Fitting an antibody to the tail of a DUF2384 protein

A phenylalanine sits one residue from the end of the target, a DUF2384 domain-containing protein from Hyphomicrobiales. It belongs to a short tail of glycines and greasy side chains, beside a helical patch that mixes aromatic and positively charged residues. All structures and outcomes here are computed, and none has been checked by experiment.

The target sequence is: MSNLARKQTADNLRGRAGILAEAEAAALSGSALRLAPSRVKAALAPHFDANEIESVVAPHRTLQRRVARGEALTEDESDRAVRLARIADHAERVFGDSDKAGRWLRKPVPALHGRTPVELLQTETGARKVEDELIRIDHGIFG

The starting antibody Fv is: VH: EVQLQQSGAELVRPGALVKLSCKASGFSLTRLIIHWVKQRPEQGLEWIGWIVPISGYIIYDPRFRGKASITADTSSNTAYLQLSSLTSEDAAVYYCATRRIGGRRGVLYWGQGTTLTVSA VL: DIQMTQSPSSLFASLGGKVTITCKASQDIFDLLAWFQHKPGKGPRLLIHYDNIRAPGIPSRFSGSGSGRDYSFSISNLEPEDIATYYCLQQLYLGTFGGGTKLEIK

Co-folded model of the target and the binder:
Amino acid sequence: MSNLARKQTADNLRGRAGILAEAEAAALSGSALRLAPSRVKAALAPHFDANEIESVVAPHRTLQRRVARGEALTEDESDRAVRLARIADHAERVFGDSDKAGRWLRKPVPALHGRTPVELLQTETGARKVEDELIRIDHGIFG
Amino acid sequence: EVQLQQSGAELVRPGALVKLSCKASGFSLTRLIIHWVKQRPEQGLEWIGWIVPISGYIIYDPRFRGKASITADTSSNTAYLQLSSLTSEDAAVYYCATRRIGGRRGVLYWGQGTTLTVSA
Amino acid sequence: DIQMTQSPSSLFASLGGKVTITCKASQDIFDLLAWFQHKPGKGPRLLIHYDNIRAPGIPSRFSGSGSGRDYSFSISNLEPEDIATYYCLQQLYLGTFGGGTKLEIK
């Protein structure tokens, strides 16, 4: 296996889809999920800035320390990273496009009492409300 | 392939209640989302609401709350639209339409429509 | 509530020609817009969804474009079977049809 092919395989595993697949496999096997901080930053960057990631996943100081020591995120930190990845993935499926999903995540939503989806992702309850709205939009789409 | 068979034409009096049916075949209703649409020649198409029969979750357009009641019976694979306190404005053709939950985007199935006439 | 303004309400066109129909939403609908063809005695037929993606089996002479609040639908190389009423539908909140465009072909 060439170095380029090995790198492309590693990049696929580091993408948002790879994180979601790994989380599913861990859940179904009862294994602990512990993601590398650099994978999380790279996978979430298309939709979330550093402040948003740090406010949800782990504080800036904690993330920097884990990177410096070569440490993975804890299970809880990894679950919060999966929360962000899942919502971004779901929004892309509903809107059919990464840019449209990103714009929707930043717009006040009447069904969310005028809050933006991004600001609701700080808690699991808020994220569940965002996901319920995405499900409602998806169910209303003919086709 | 999903097929939707709607009940036959109805002639009813003002103030009455009617229950229109939409029977699905080819797929279980529990794997479908059922929409209802009202069509009047001069007013065009109006979306009434939808039901997710597996969960029982229902959404109505505000204009149809108190007028329409959407239900589903998974044992008969049939969805229903009930219209109450009928007036001449309820006279229309009513369509049911469906897509599969998790199915291919852009695939939509329609019933043949049910004509409702309201006369004194 | 999202309102849809569809224009024109009616069109006359020649066989082999091209027509364009527009819909304007009262707010950004993130390209969650569909175009339907409706003929008497049949349920509406989905032509375009997500603004510009043809449904399976729809000929390429049907096309859509737009973004934000402003959307267009075109039929080129008009055929007699295209005589119908056409509707846009926003699908972001609760679903709202445009007022429709009746197409006549000579």
């Amino acid at each position: 296996m060439s170095n380029l092919a090995r790198k492309q395989t590693a990049d696929n595993l580091r993408g948002r889809a790879g994180i979601l697949a790994e989380a599913e496999a861990a859940a179904l096997s009862g294994s602990a999920l512990r993601l590398a901080p650099s994978r999380v930053k790279a996978a979430l960057a298309p939709h979330f800035d550093a402040n948003e990631i740090e406010s949800v996943v782990a504080p800036h100081r904690t993330l920097q320390r884990r990177v410096a020591r070569g440490e993975a995120l804890t299970e809880d930190e990894s679950d919060r990273a999966v929360r962000l990845a899942r919502i971004a993935d779901h929004a892309e499926r509903v809107f059919g496009d990464s840019d449209k999903a990103g714009r929707w995540l930043r717009k006040p939503v009447p069904a969310l009492h005028g809050r933006t989806p991004v600001e609701l992702l700080q808690t699991e309850t808020g994220a569940r409300k965002v996901e319920d709205e995405l499900i409602r939009i998806d169910h209303g789409i003919f086709g | 392939e999903v097929q939707l068979q709607q009940s036959g034409a109805e002639l009813v009096r003002p103030g009455a209640l009617v229950k229109l049916s939409c029977k699905a075949s080819g797929f279980s209703l529990t794997r479908l989302i059922i929409h209802w649409v009202k069509q009047r020649p001069e007013q065009g198409l109006e979306w009434i609401g939808w039901i997710v029969p597996i969960s029982g979750y229902i959404i109505y357009d505000p204009r149809f709350r108190g007028k329409a009641s959407i239900t589903a019976d998974t044992s008969s694979n049939t969805a229903y639209l009930q219209l109450s306190s009928l007036t001449s404005e309820d006279a229309a053709v009513y369509y049911c339409a469906t897509r599969r939950i998790g199915g291919r985007r852009g695939v939509l199935y329609w019933g043949q429509g049910t004509t409702l006439t309201v006369s004194a | 509530d999202i309102q849809m303004t569809q224009s024109p309400s009616s069109l006359f066109a020649s066989l082999g020609g091209k027509v364009t129909i527009t819909c304007k939403a009262s707010q950004d609908i993130f390209d969650l817009l569909a175009w339907f063809q409706h003929k008497p005695g049949k349920g509406p037929r989905l032509l375009i969804h997500y603004d510009n993606i043809r449904a399976p089996g729809i000929p390429s002479r049907f096309s859509g474009s737009g973004s934000g609040r402003d959307y267009s639908f075109s039929i080129s190389n008009l055929e007699p079977e295209d005589i119908a009423t056409y509707y846009c539908l926003q699908q972001l909140y609760l679903g709202t049809f445009g007022g429709g465009t009746k197409l006549e072909i000579k």

Antibody residues carry H: for the heavy chain or L: for the light, and target residues have no prefix. Numbering is sequential along each chain, not a standard antibody scheme. At the start, the tail, G140 to G143, lies between the two chains, while the first light-chain loop covers the patch of F95, K100, R103, W104 and K107.

The first candidate is H:Y57R/L:Y93E. H:Y57 has no steady contact, and L:Y93 rests against V109. Applied to this binder, the pair yields a tighter predicted binder and becomes the running best. The arginine only grazes I135 and R136, while the glutamate forms a salt bridge with K107 and touches P110. That charge pairing is the likelier contributor, though neither mutation is tested alone.

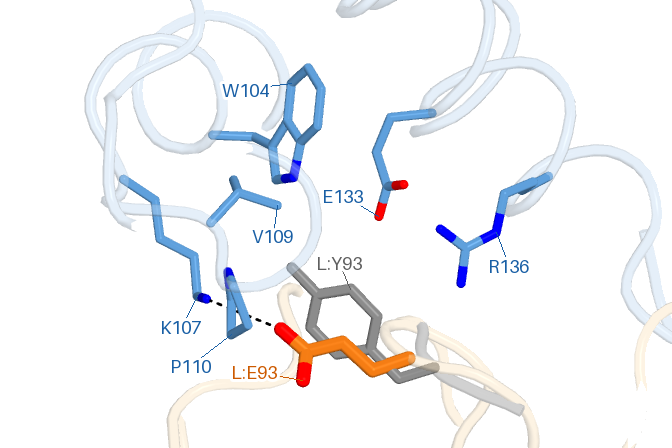
L:Y93E near K107, V109 and P110, with the old side chain in gray, the new one in orange and target residues in blue. Each close-up shows one of several predicted models, with close polar atoms joined by dashes; a bond that most other predictions lack is treated as absent in the text.

Next comes L:D31Y/L:Q91L. L:D31 pairs with K100, and L:Q91 hydrogen-bonds to the backbone of I141 and F142. In simulations, this variant binds far less favorably than the running best and is dropped. No reliable pose emerges, so there are no new contacts to read. Giving up a salt bridge and a hydrogen-bonding side chain together is a plausible cause.

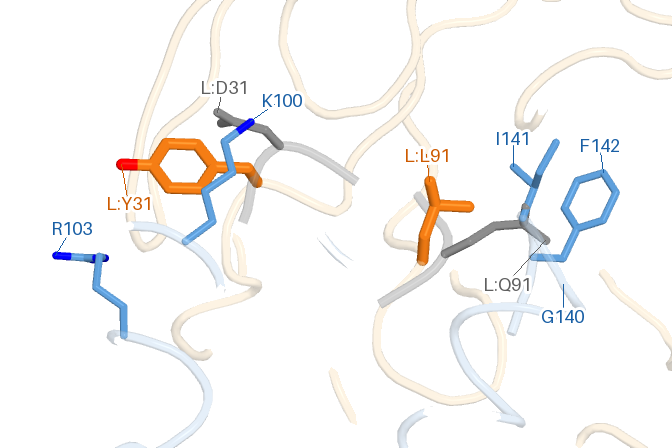
L:D31Y and L:Q91L with K100, R103, I141 and F142.

H:L108K/L:H49V alters two neighbors of the tail: in the running best, H:L108 touches I141 and the framework residue L:H49 touches F142. The change is predicted to hurt binding and is not kept. The lysine finds no steady partner, the valine meets G143 instead, and F142 also loses L:A34 and L:L46. The tail's greasy side chains appear less well enclosed.

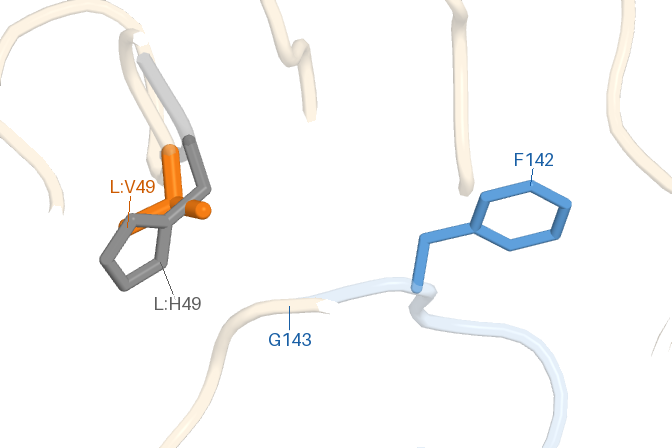
L:H49V beside F142 and G143.

In H:V52D/L:Q91K, the valine being replaced lies against H139, and the glutamine is the one bonded to the tail's backbone. The model calls this an affinity-enhancing change, making it the running best. The aspartate hardly reaches H139, but the lysine bonds to the backbone of I137 and F142, and H:R57 now bonds to that of D132. A lysine's amino group suits the exposed carbonyl oxygens where a helix ends, which may explain the gain, though the mutations share the credit.

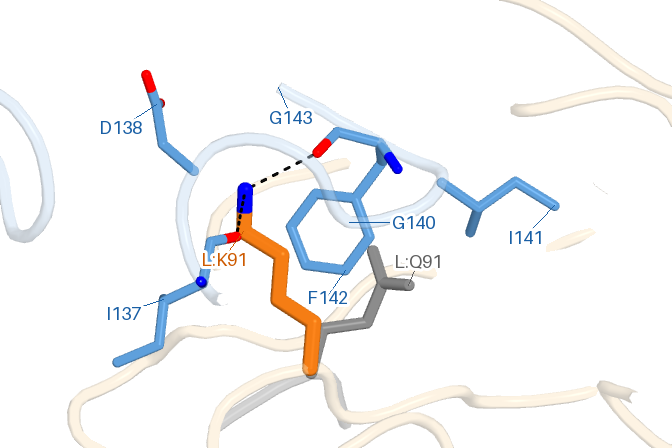
L:Q91K among I137, D138, I141 and F142.

L:F30Q/L:H49Y replaces a ring that spans F95, K100, R103, W104 and K107, along with the histidine beside F142. Predicted recognition of the target is much poorer, and the running best stands. The glutamine keeps W104 and K107 and bonds to the backbone of P108, but leaves the rest of the patch. Since the tyrosine still touches F142, suspicion falls mainly on the lost ring, although tyrosine could also crowd the tail.

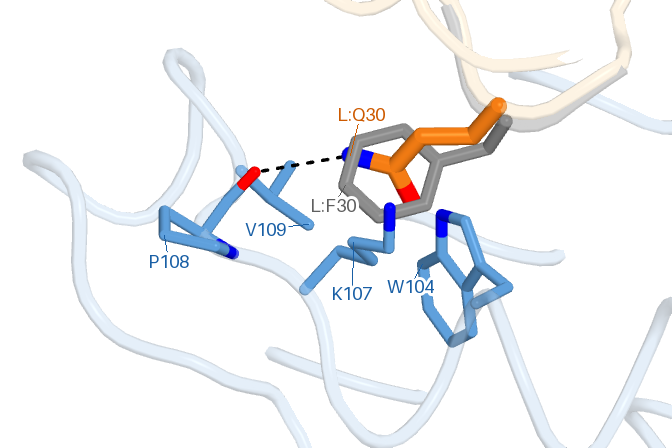
L:F30Q near W104, K107 and P108, with the old binder laid onto the new pose.

L:F30I/L:K91H changes that same ring and the lysine holding I137 and F142. The result is a looser predicted binder, which is set aside. Isoleucine covers the patch except for K107, while histidine touches I141 without the lysine's hydrogen bonds. The pose shifts and H139 loses H:I33 and H:H35, so the cost may be spread across the interface.

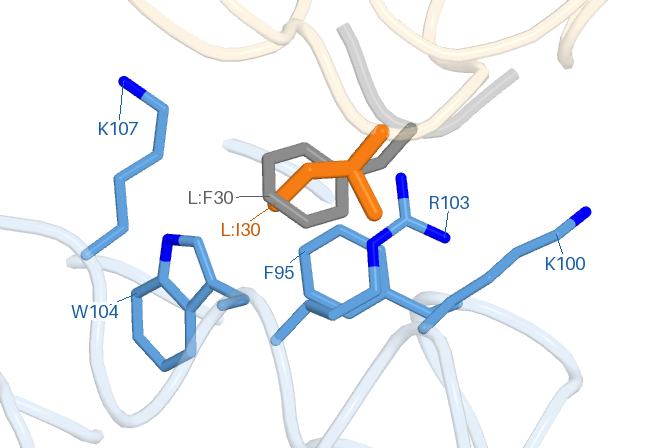
L:F30I against F95, K100, R103, W104 and K107.

H:L108F/L:F30W enlarges both the leucine against I141 and the ring on the helical patch. The simulated variant binds far less favorably and is discarded. The model cannot place it with confidence. Either larger ring might overfill its space, but no contacts are available to say which.

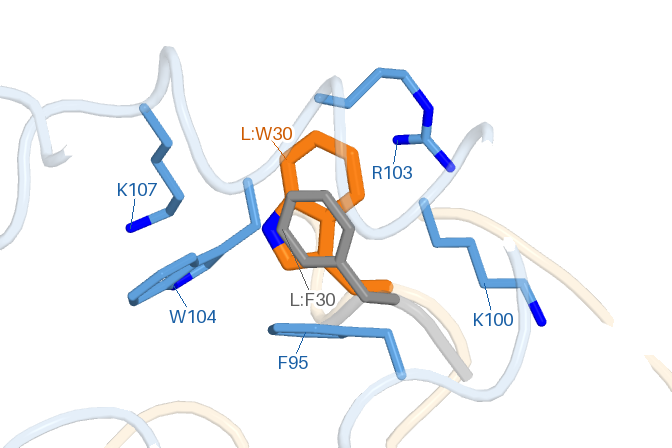
L:F30W with F95, R103 and W104, the variant laid onto the earlier design's pose.

H:R105T/L:G95E swaps an arginine lying against G143 and a glycine with no steady contact. The change is predicted to help binding and is carried forward. H:T105 makes a backbone-to-backbone hydrogen bond with G143, while L:E95 nestles against G140 and I141 and bonds to the latter's backbone. H:R104 also reaches the backbone of V94. Together, the mutations seem to hold the tail more completely.

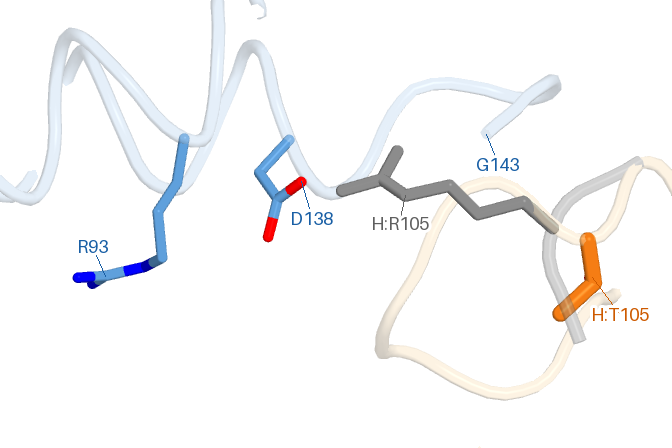
H:R105T near R93, D138 and G143.

In H:I101Q/L:Y50H, the outgoing isoleucine touches H139, and the tyrosine covers F142 and G143. The computed change is affinity-neutral, so the running best stays. The glutamine has no steady contact, while the histidine keeps F142 and bonds to the backbone of G143. Small gains and losses may cancel.

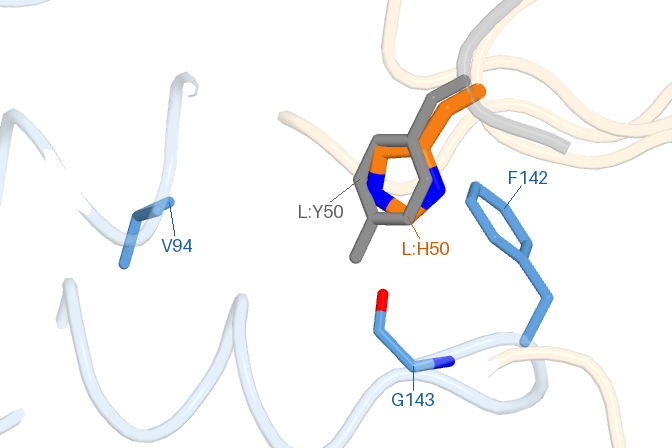
L:Y50H with V94, F142 and G143.

L:L32V/L:K91E shortens a leucine touching F95 and reverses the charge of the lysine bonded to I137 and F142. Modelled recognition is much poorer, and the pair is dropped. Valine keeps F95 and adds I137, and glutamate still bonds to the tail's backbone, but H:R99 loses its bond to F142. The contacts alone hardly explain so large a fall. A negative charge close to carbonyl oxygens and L:E95 may be responsible.

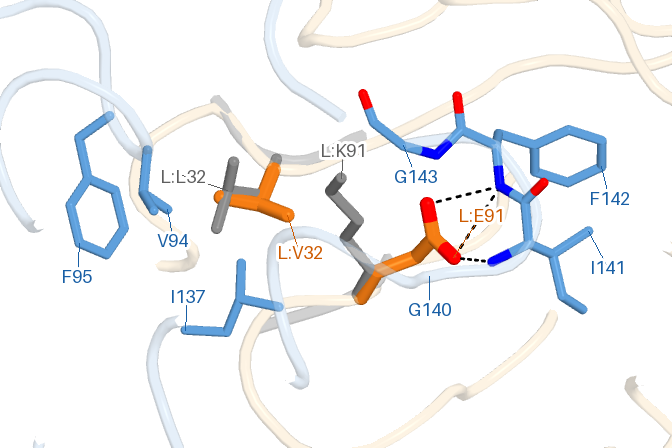
L:L32V and L:K91E with F95, I137, I141 and F142.

H:I101V/L:F30Y makes conservative swaps in the isoleucine beside H139 and the ring on the patch. This yields a predicted binder equivalent to the running best, which is retained. Both new residues keep the old contacts. Tyrosine presumably fits because it preserves the flat six-membered ring.

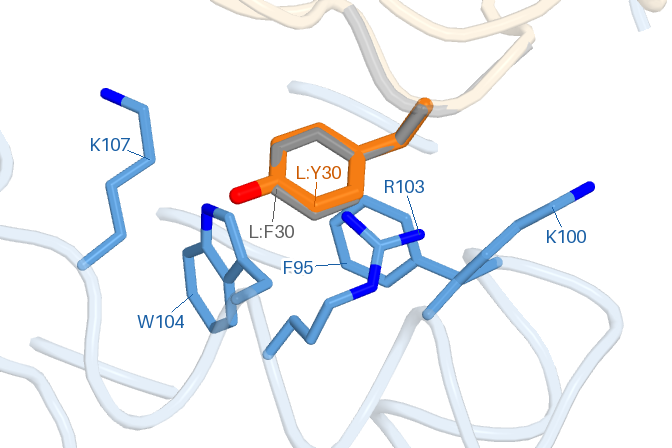
L:F30Y on F95, K100, R103, W104 and K107.

L:L33I/L:Y50S changes a leucine that only brushes F142 and the tyrosine over F142 and G143. In simulations, it binds about as favorably as the running best and does not replace it. Both new side chains make only glancing contact with F142. The L:Y50 ring therefore looks dispensable, perhaps because other residues surround F142.

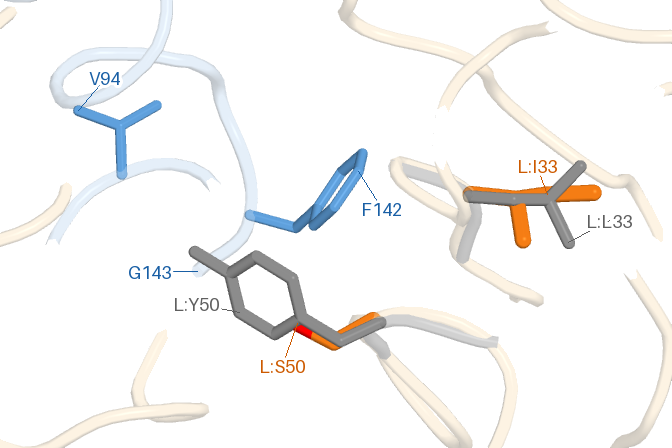
L:L33I and L:Y50S near V94, F142 and G143.

H:R99S/L:A34L removes an arginine bonded to the backbone of D138, G140 and F142, and enlarges an alanine touching F142. The change is predicted to hurt binding badly and is left behind. Serine just skims H139 and G140, leucine has no steady contact, and H:H35 loses its bond to H139. Serine is probably too short to replace the arginine's network, though leucine may also displace the tail.

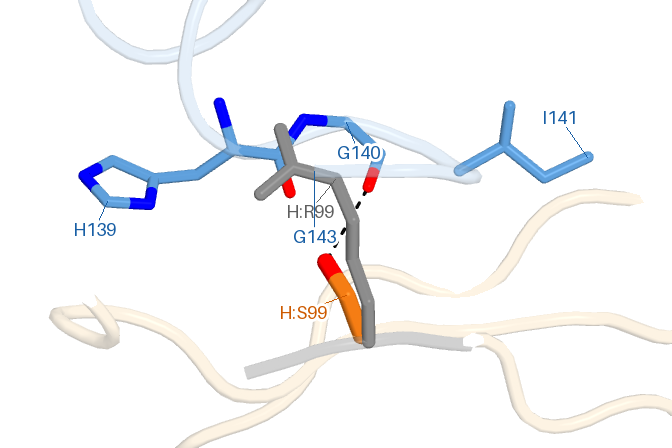
H:R99S near H139, G140, I141 and G143, with the old binder laid onto the new pose.

H:L108Q/L:L94W replaces the leucine against I141 and another at the fringe of R136. The model finds it affinity-neutral, leaving the running best in place. Glutamine bonds to the backbone of I141 and tryptophan reaches P110, but H:T105 loses its bond to G143. The new contacts seem only to offset those lost.

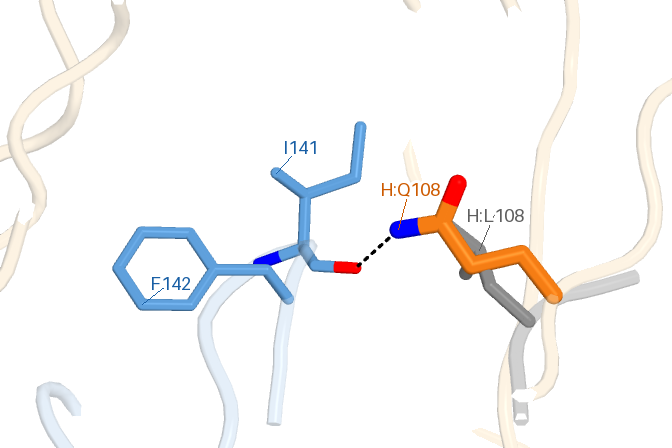
H:L108Q beside I141 and F142.

H:G103T/H:L108V changes a glycine that scarcely meets G143 and, again, the leucine against I141. Predicted recognition is intact but no better, so neither is adopted. Threonine remains peripheral and valine keeps I141. With glutamine also tolerated, H:108 appears to accept modest, uncharged side chains.

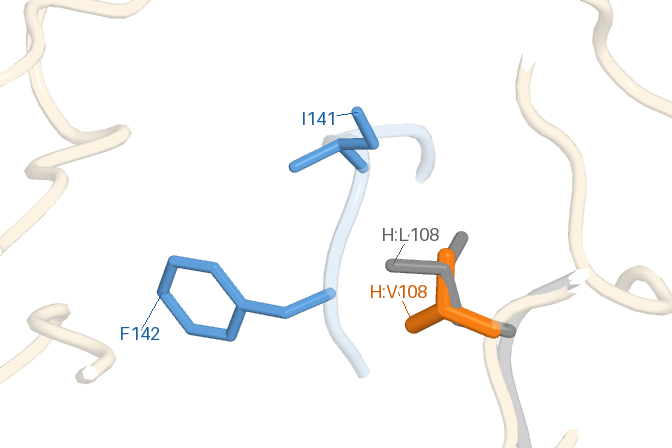
H:L108V beside I141 and F142.

L:D31Y/L:L92Y replaces the aspartate paired with K100 and a leucine that touches F95 and bonds through its backbone to R136. It yields a looser predicted binder and is not kept. L:Y31 touches K100 without a salt bridge, while L:Y92 keeps the R136 bond but leaves F95 for K107 and P108. L:D28 also switches from R103 to K107. Both candidates carrying L:D31Y fare poorly, which suggests, without isolating it, that the charge matters.

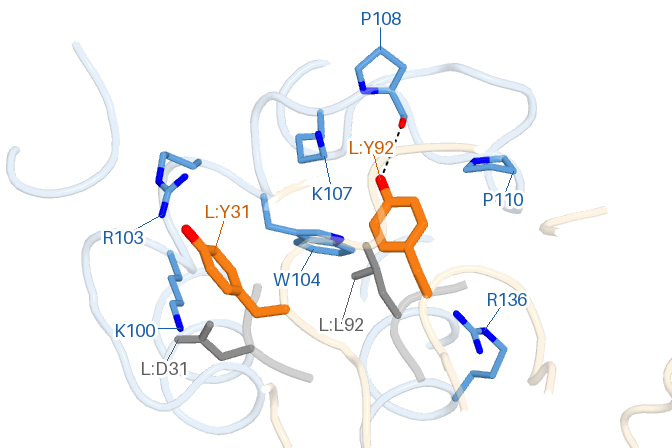
L:D31Y and L:L92Y with K100, R103, K107, P108 and R136.

H:I101F/L:F30Y puts a ring in place of the isoleucine at H139 and again adds a hydroxyl to the ring on the patch. The simulated variant binds about as favorably as the running best, which stays. H:F101 touches D138 as well as H139, and L:Y30 keeps the whole patch. H:101 seems indifferent to the side chains tried.

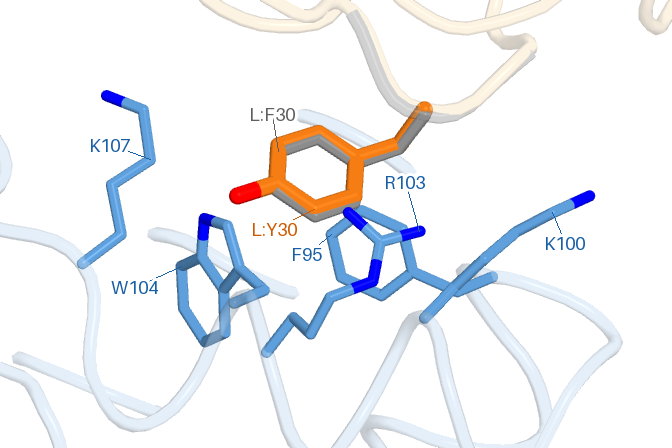
L:F30Y with F95, K100, R103, W104 and K107.

The best design overall carries H:V52D/H:Y57R/H:R105T/L:Q91K/L:Y93E/L:G95E. It is predicted to bind far better than the start, with a confidently modelled interface.

Its sequence is: VH: EVQLQQSGAELVRPGALVKLSCKASGFSLTRLIIHWVKQRPEQGLEWIGWIDPISGRIIYDPRFRGKASITADTSSNTAYLQLSSLTSEDAAVYYCATRRIGGRTGVLYWGQGTTLTVSA VL: DIQMTQSPSSLFASLGGKVTITCKASQDIFDLLAWFQHKPGKGPRLLIHYDNIRAPGIPSRFSGSGSGRDYSFSISNLEPEDIATYYCLQKLELETFGGGTKLEIK

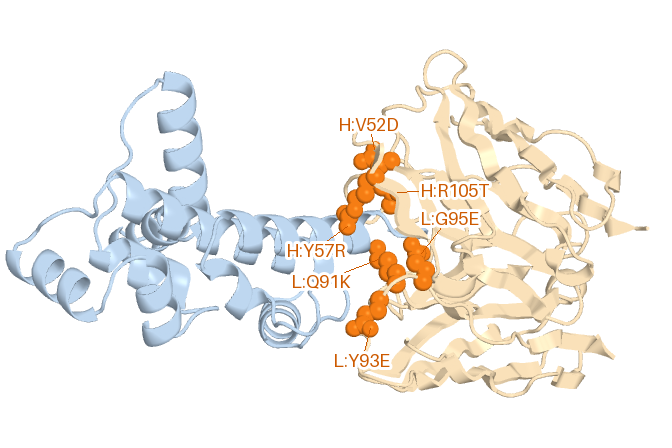
The final complex, with the target in pale blue, the binder in pale orange and side chains that differ from the start as orange spheres.

The predictions favor a binder that encloses I141 and F142 while hydrogen-bonding to the backbone around them. That means arginine at H:99, lysine at L:91 and histidine at H:35, supported by H:T105 and L:E95, with a small residue at L:34, histidine at L:49 and a modest, uncharged side chain at H:108. On the helical patch, they favor phenylalanine or tyrosine at L:30, leucines at L:32 and L:92 against F95, and acids at L:28, L:31 and L:93 facing R103, K100 and K107. H:101 and L:50 leave room to vary.

Because the mutations come in pairs, the warnings are inferences. The predictions argue against a non-aromatic residue or tryptophan at L:30, leucine, histidine or glutamate at L:91, lysine or phenylalanine at H:108, shortening H:R99, and giving up the acid that faces K100.